Target, a DUF5659 domain-containing protein: MKPTHNDPSNGNGYFKSKDIYLSSVLKIHDIPLVKVETLNGGRCLFVFQHTKNLDEIVAKFFNKELEVEPQALFDIWRSLKALMYSQTNNFR

Starting antibody Fv: VH: EVKLVESGGGLVKPGGSLKLSCAASGFTIDNDWMSWVRQTADKRLEWVASILNEEFKYYSGSVKGRFTISRDIARNILYLQMSSLRSEDTAMYYCARESTSDRGIKHWGQGTLVTVSS VL: DVVVTQTPLSLPVSLGDQASISCRSSEVLQTSSGKSYLEWYLQKPGQSPKLLIYKASNRAPGVPDRFSGSGSGTDFTLKISRVEAEDLGVYYCFDTFYPTSKFGGGTKLEIK

Computed backbone of the complex, before any changes:
């Protein structure tokens, strides 16, 4: 998966998070996941396209204003965990 | 009825400062992306800056570091503080309200003219 | 930064003609589910711009059905099936997918 060219200098870059819960919320809200980056110690960053919709979802998430279908959220959460394990195993 | 009224434009010398205001009515500005868009004499439109809240503010590269977007939620006013003004900043400045789910600037003000001239 | 390129810059027409305006983005403007956040605006002389199309193909309220938007990803088109005098002015496309939004350079629709 190729990331976009834009660096974050003007907000056209990427949004990176180690928080799988927030990342699951972003993914269920149609925010493009570009890739998963591995860090030292086996931790992962979920890399999303930085969009205006992303900022809205982040704001609502921390204000506890989102509603989601719970089976869909858990399915996405399991999918992200599987992707995370795939990426760390491939780099070991 | 949604209404946006800009003010604060005028003639200023290069290097000067101006603060534009946009008085909003018919909605609360704290829930929407609010933007400044400018139009130069050649009819080109340029997005200038946007704010969702104090954490999410963005500027075009041409104004970053010189302009500051802000708001007064209690008075329902959007601001654009302009500093280190240049001749290329000469334009009609519009206040704009974006829909949060569908995008789209459904509401524009009438504009306020800023002229930067020696 | 995203570059949004609009063509043509000037489009002379006769009333009743079809008109077609193109907009191309240097970056994909599309969500995971395929929604494209590209808008079209018309500005008549002495007026503020008005929204015609949002999310590539949805007409804003009150916009006549002779206006249609199409395209996805990076390539977008606005079509006017039968140009009327009230349609004359400058058309702009607008990227609202990314936080640092961009307008196209504009297309002046004018009578031959």
């Amino acid at each position: 998966m190729k990331p976009t060219h834009n660096d974050p200098s003007n907000g056209n870059g990427y949004f990176k998070s180690k928080d799988i819960y927030l990342s699951s919320v972003l993914k269920i809200h149609d925010i493009p996941l570009v890739k998963v980056e591995t860090l030292n110690g086996g931790r992962c960053l979920f890399v999303f396209q930085h969009t205006k919709n992303l900022d809205e979802i982040v704001a609502k998430f921390f204000n506890k204003e989102l509603e989601v279908e719970p089976q869909a959220l858990f399915d996405i959460w399991r999918s992200l965990k599987a992707l995370m394990y795939s990426q760390t195993n491939n780099f070991r | 009825e949604v209404k946006l009224v800009e003010s604060g434009g005028g003639l200023v010398k290069p290097g000067g400062s101006l603060k534009l205001s946009c008085a909003a009515s018919g909605f609360t500005i704290d829930n929407d992306w609010m933007s400044w868009v400018r139009q130069t004499a050649d009819k080109r439109l340029e997005w200038v800056a946007s704010i969702l809240n104090e954490e999410f503010k963005y500027y075009s590269g041409s104004v970053k570091g010189r302009f500051t977007i802000s708001r007064d939620i209690a008075r329902n006013i959007l601001y654009l503080q302009m500093s280190s003004l240049r001749s290329e900043d000469t334009a009609m400045y519009y206040c704009a309200r974006e829909s949060t789910s569908d995008r789209g600037i459904k509401h524009w003000g009438q504009g306020t003219l800023v002229t930067v001239s020696s | 930064d995203v570059v949004v390129t609009q063509t043509p810059l000037s489009l002379p027409v006769s009333l009743g003609d079809q008109a077609s305006i193109s907009c191309r983005s240097s970056e994909v403007l599309q969500t995971s589910s395929g929604k494209s956040y590209l808008e079209w605006y018309l500005q008549k002389p002495g007026q503020s711009p008005k929204l015609l199309i949002y999310k590539a193909s949805n007409r804003a309220p009150g916009v006549p059905d002779r206006f249609s938007g199409s395209g996805s990803g990076t390539d977008f088109t606005l079509k006017i099936s039968r140009v009327e005098a009230e349609d004359l002015g400058v058309y702009y496309c607008f990227d609202t997918f990314y936080p640092t939004s961009k307008f196209g350079g504009g297309t002046k629709l004018e009578i031959k």

The site centers on a target helix carrying K52, N53, D55 and E56, with D30, H50 and T51 in nearby loops. Heavy-chain W33, L52, F56 and Y58 lie against the helix, while heavy-chain E98 and R103 form salt bridges with target K52 and E56, respectively. On the light-chain side, CDR-L1 gathers around target D30, and CDR-L3 follows the target from Q49 to K52.

Residues are numbered sequentially along each chain, not by an antibody scheme. Every structure and binding outcome here comes from computation, not experiment. Each mutant is compared with the baseline, the best design so far.

## Mutant 1

Heavy-chain E98Y + light-chain P99I replaces the glutamate paired with target K52 and the proline resting against target H50 and T51. The calculation strongly disfavors this mutant. It has no reliable placement on the target, so its contacts are unknown. Tyrosine cannot supply the negative charge that meets the lysine, which is one plausible cost, and losing proline may loosen CDR-L3.

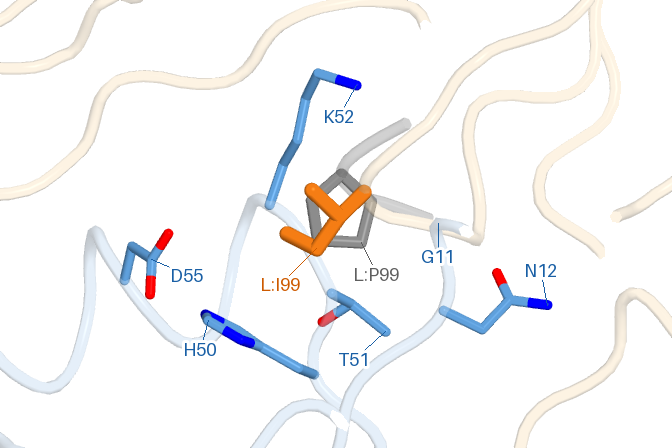
Light-chain P99I near target H50, T51 and K52, with the old side chain gray, the new one orange and target residues blue. In every panel, a dashed line is a polar contact in that particular model; the text follows the consensus of the predictions, so the two can differ.

## Mutant 2

In light-chain T31S + T100I, the first threonine touches and hydrogen-bonds to target D30, while the second has no consistent partner. Predicted affinity is higher, and both changes enter the baseline.

Light-chain S31 keeps the hydrogen bond, and I100 now leans on target N10. On the heavy-chain side, W33 gains a hydrogen bond to the backbone of target K52, E98 settles against that lysine, and the S101 backbone bonds to target N53, although T100 loses touch with target E56. Isoleucine may offer useful nonpolar surface while the smaller serine allows a closer fit, but their contributions cannot be separated.

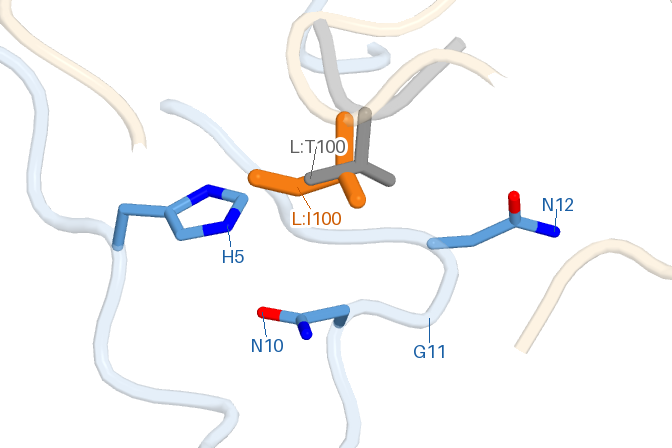
Light-chain T100I beside target N10, G11 and N12.

## Mutant 3

Next comes heavy-chain S101F + R103Q + light-chain Y98N. The serine's backbone hydrogen-bonds to target N53 and E56. The arginine lies along target K52, hydrogen-bonds to N53 and pairs with E56, and the tyrosine contacts target N12 and Q49. The modelled interaction gets much weaker, with no dependable bound arrangement. Neutral glutamine cannot preserve the salt bridge, and phenylalanine may crowd a closely approaching loop.

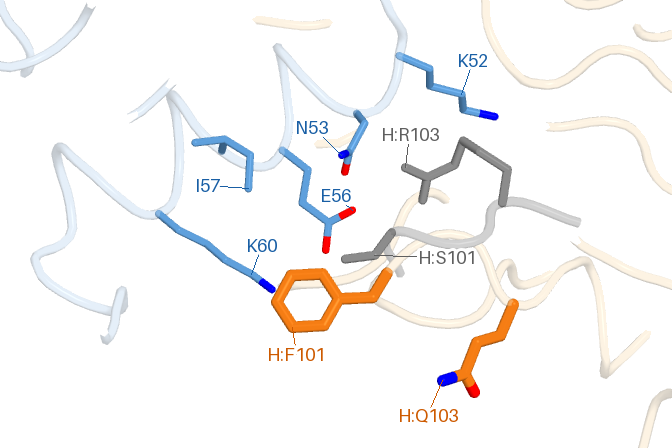
Heavy-chain S101F + R103Q with target K52, N53 and E56.

## Mutant 4

Heavy-chain W33L + Y58Q + light-chain P99L alters three rings. The tryptophan covers target K52, D55 and E56 and bonds to the K52 backbone. The tyrosine touches and hydrogen-bonds to target H50 and D55, and the proline meets H50 and T51. The combination is predicted to diminish binding sharply, and the Fv's position becomes uncertain. Leucine and glutamine probably cannot reproduce the aromatics' combination of a broad face and a well-placed hydrogen bond.

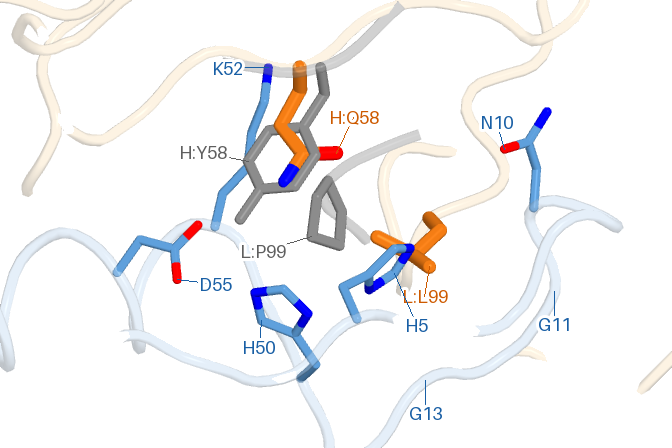
Light-chain P99L + heavy-chain Y58Q, laid onto the baseline pose near target H50, K52 and D55.

## Mutant 5

Heavy-chain L52F + light-chain S31Y + Y98I changes a leucine lying against target D55 and E56, a serine bonded to target D30, and a tyrosine touching target N12 and Q49. Predicted affinity is far lower. No trustworthy complex emerges, so any explanation is tentative, but a tyrosine ring may be too bulky for the tight cluster around target D30.

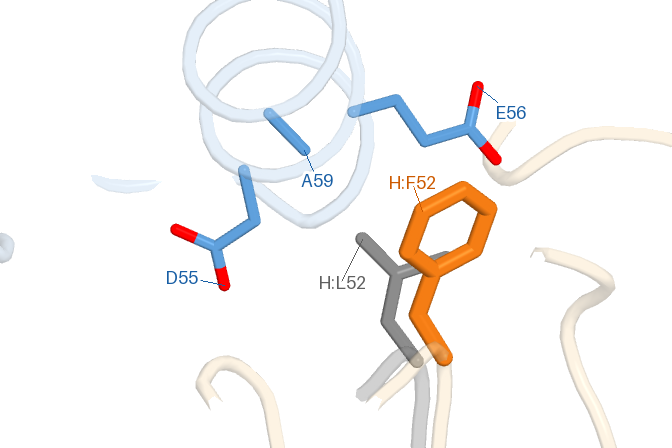
Heavy-chain L52F, superimposed on the baseline pose beside target D55, E56 and A59.

## Mutant 6

Heavy-chain F56N + R103Y replaces the phenylalanine touching target P3, D55 and V58 and the arginine engaging target K52, N53 and E56. This pair is heavily disfavored by the calculation. The Fv docks differently: heavy-chain N56 contacts target F15 and hydrogen-bonds to the K16 backbone, while heavy-chain Y103 rests against target E56. These contacts apparently do not repay the loss of a hydrophobic ring and a salt bridge.

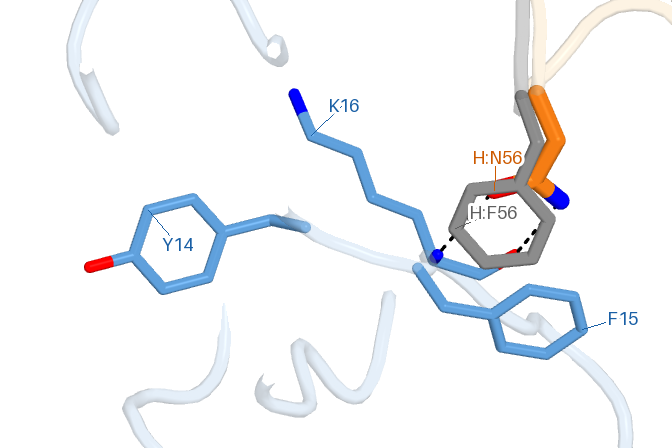
Heavy-chain F56N near target Y14, F15 and K16, with the baseline binder laid onto the mutant's pose.

## Mutant 7

In heavy-chain S50N + E55W + E98I, the original S50 only grazes target K52, and E55 brushes target M1 and K2. Heavy-chain E98 holds the salt bridge to target K52. The modelled interaction gets far weaker, and the binding geometry is unresolved. As in mutant 1, the lysine loses its charged partner, a likely cause, though the other changes may contribute.

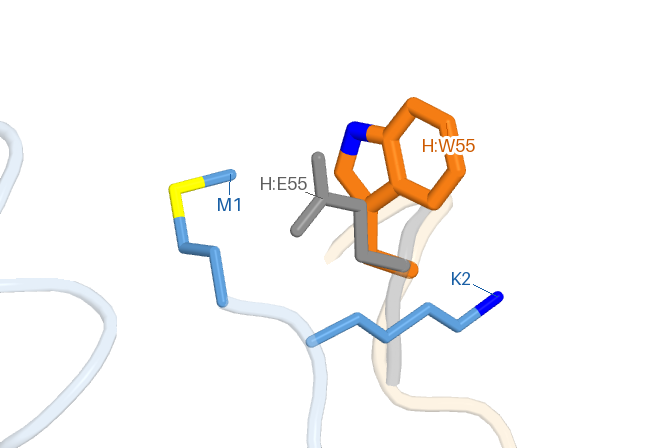
Heavy-chain E55W, placed on the baseline pose near target M1 and K2.

## Mutant 8

Light-chain S32G + S101Y changes two serines. The first nestles against target D30, bonds to it through its own backbone, and also hydrogen-bonds to the backbone of target I31. The second hardly reaches target K52. Predicted affinity is much lower, with no well-defined complex. Glycine can still make backbone bonds, but its flexibility may unsettle the loop that presents them. Tyrosine may also lack room beside the lysine.

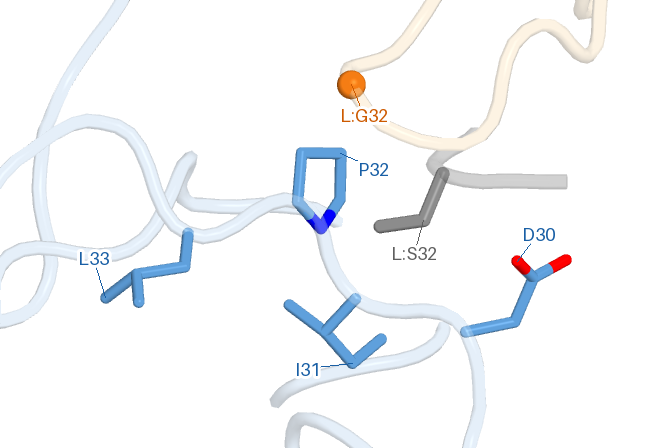
Light-chain S32G, laid onto the baseline pose beside target D30, I31, P32 and L33.

## Mutant 9

Heavy-chain W33E + L52N replaces two side chains covering target D55 and E56, the tryptophan also holding target K52. The changes are predicted to diminish binding greatly, and the Fv cannot be placed with confidence. Even charged side chains have carbon stems that nonpolar partners can cover. These polar replacements probably give up that fit, and the glutamate may repel the target's acids.

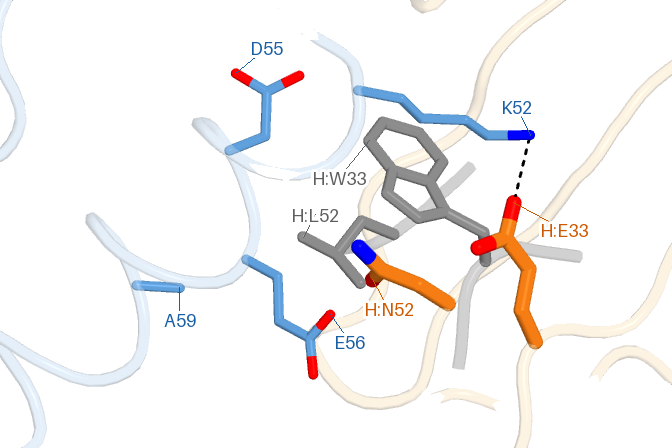
Heavy-chain W33E + L52N with target K52, D55 and E56.

## Mutant 10

Heavy-chain W33L + light-chain Y98R + P99S changes the tryptophan over target K52, D55 and E56, the tyrosine at target N12 and Q49, and the proline at target H50 and T51. The calculation disfavors it by a wide margin.

Heavy-chain L33 reaches only target K52. Light-chain R98 makes a backbone hydrogen bond to that lysine, and light-chain S99 merely skims the surface. Heavy-chain T100 regains target E56, but heavy-chain Y58 loses target H50, and heavy-chain E98 fits less closely against target K52. Thinner coverage of the site's center likely outweighs the gains.

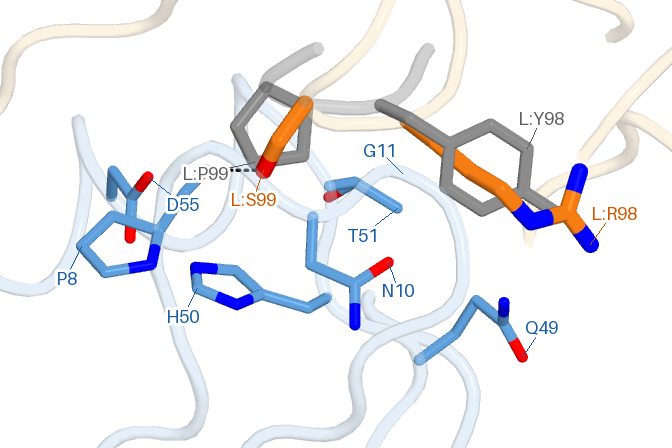
Light-chain Y98R + P99S near target Q49, H50 and T51.

## Mutant 11

With heavy-chain L52F + Y58V, the residues replaced are the leucine against target D55 and E56 and the tyrosine bonded to target H50 and D55. The modelled interaction gets markedly weaker.

Heavy-chain F52 touches target E56 and A59, while V58 finds no lasting partner. Heavy-chain F56 and T100 pick up target A59 and E56, respectively, but target K52 loses its hydrogen bond from heavy-chain W33 and its contact with heavy-chain R103. The missing tyrosine bonds are a plausible cause, and the bulkier phenylalanine may also displace the helix.

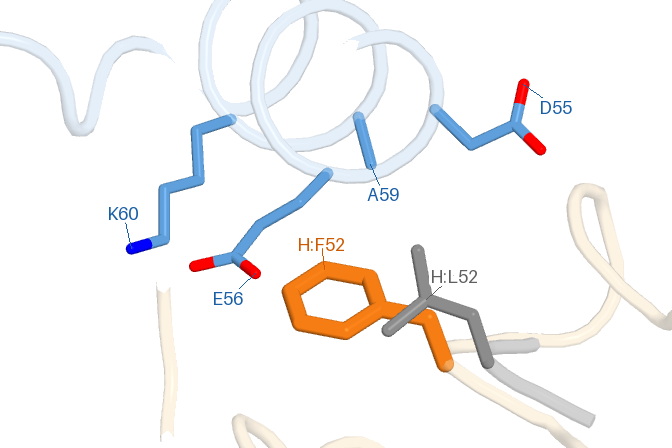
Heavy-chain L52F beside target D55, E56, A59 and K60.

## Mutant 12

Heavy-chain W33L + E98S + light-chain Y98G shrinks the tryptophan and glutamate that hold target K52, along with the tyrosine beside target N12 and Q49. Predicted affinity is far lower, and no convincing docking results. The lysine presumably loses both its aromatic cover and its countercharge.

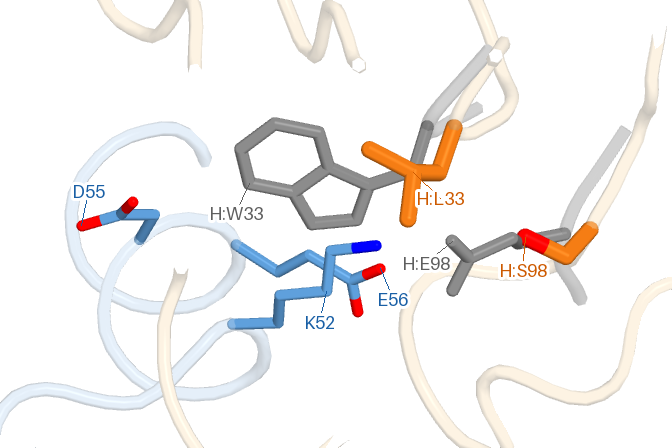
Heavy-chain W33L + E98S, superimposed on the baseline pose with target K52, D55 and E56.

## Mutant 13

Light-chain S33E + K35P changes two partners of target D30: a hydrogen-bonding serine and a salt-bridging lysine. The pair is strongly disfavored by the calculation. Neither new residue keeps a stable contact, and the Fv shifts. Heavy-chain W33 and S101 lose their hydrogen bonds to target K52 and N53, respectively, and heavy-chain E98 sits less snugly against the lysine. Making CDR-L1 more negative probably releases the aspartate, with effects across the interface.

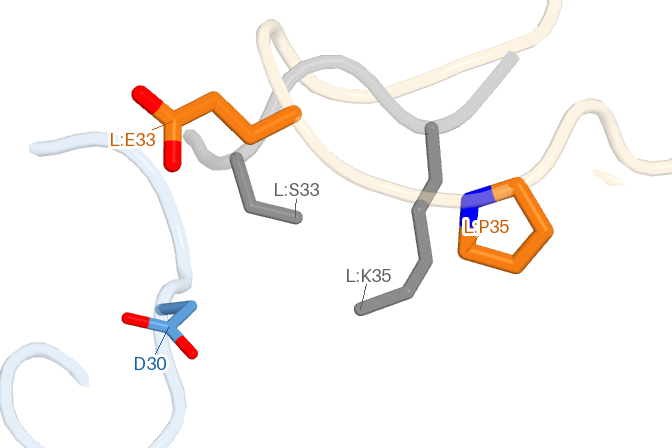
Light-chain S33E + K35P with target D30.

## Mutant 14

In heavy-chain E55R + E98D + light-chain T96G, the first glutamate brushes target M1 and K2, the second lies against target K52 in a salt bridge, and the threonine just reaches that lysine. These changes are predicted to boost binding, and all three join the baseline.

Heavy-chain D98 keeps the salt bridge with less surface contact. Heavy-chain R55 only grazes target F62, light-chain G96 stays at the edge of target K52, and light-chain Y37 loses its hydrogen bond to target N53. The shorter acid appears sufficient here, but the contacts do not explain the gain.

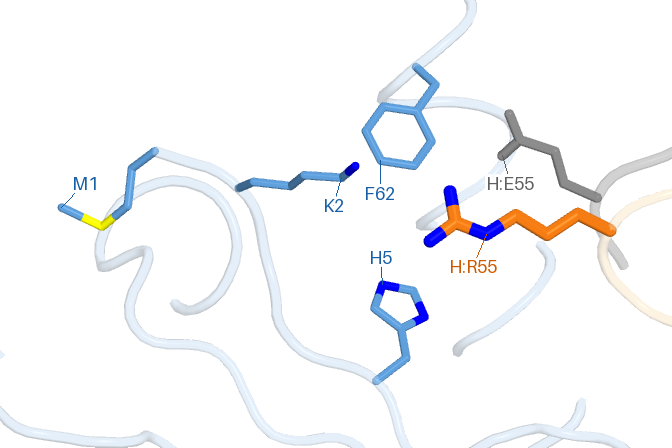
Heavy-chain E55R with target M1, K2, H5 and F62.

## Mutant 15

Heavy-chain L52K + light-chain K35G replaces the leucine over target D55 and E56 and the lysine paired with target D30. The modelled interaction gets much weaker, leaving no reliable structure to inspect. A lysine near two acids looks attractive, but any benefit may be outweighed by losing the leucine's fit and the existing salt bridge.

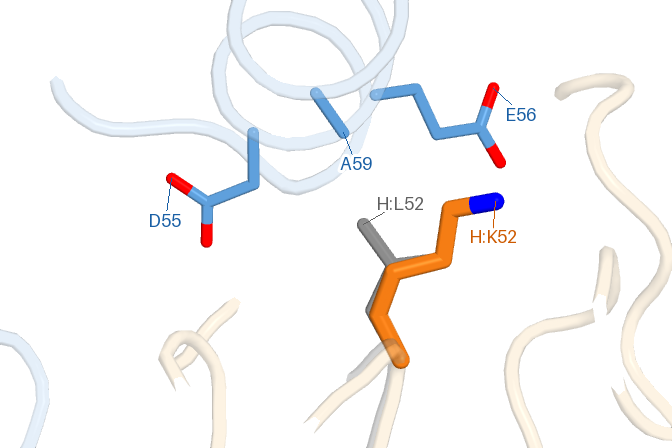
Heavy-chain L52K, laid onto the baseline pose near target D55, E56 and A59.

## The resulting design

The best design is mutant 14, carrying heavy-chain E55R + E98D + light-chain T31S + T96G + T100I. Its predicted affinity is far higher than the starting Fv's, and its interface is modelled with confidence.

Final sequence: VH: EVKLVESGGGLVKPGGSLKLSCAASGFTIDNDWMSWVRQTADKRLEWVASILNERFKYYSGSVKGRFTISRDIARNILYLQMSSLRSEDTAMYYCARDSTSDRGIKHWGQGTLVTVSS VL: DVVVTQTPLSLPVSLGDQASISCRSSEVLQSSSGKSYLEWYLQKPGQSPKLLIYKASNRAPGVPDRFSGSGSGTDFTLKISRVEAEDLGVYYCFDGFYPISKFGGGTKLEIK

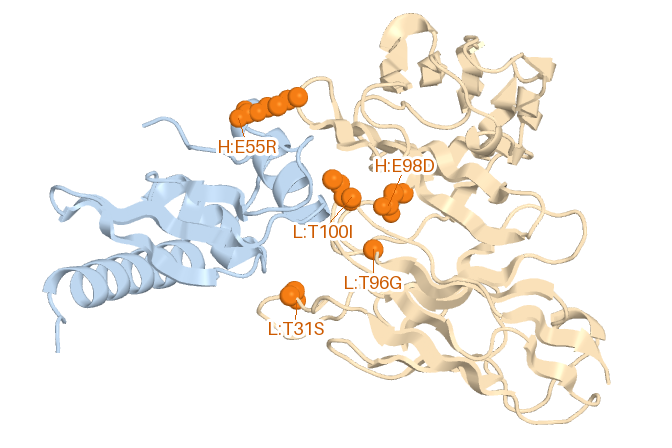
The whole final complex, with the target pale blue, the binder pale orange and side chains that differ from the start as orange spheres.

## What this target wants

Every mutant combines changes, so preferences at single positions are inferences. At the target helix, the predictions favor a broad aromatic hydrogen-bond donor at heavy-chain W33, a compact hydrophobe at L52, a nonpolar ring at F56, and a tyrosine at Y58 to reach target H50 and D55. They also favor matched charges: glutamate or aspartate at heavy-chain 98 for target K52, and heavy-chain R103 for target E56.

Around target D30, the calculation prefers small polar residues at light-chain 31 to 33 and a positive charge at light-chain K35. Light-chain F97, Y98 and P99 fit the neighboring target loops, where light-chain I100 adds contact.

The favored mutants combine conservative changes at established contacts with bolder ones where contact is marginal. The predictions argue against shrinking the central aromatics, removing salt-bridge partners, adding acids near target D30, D55 or E56, and putting glycine, proline or bulky rings into the contacting part of CDR-L1.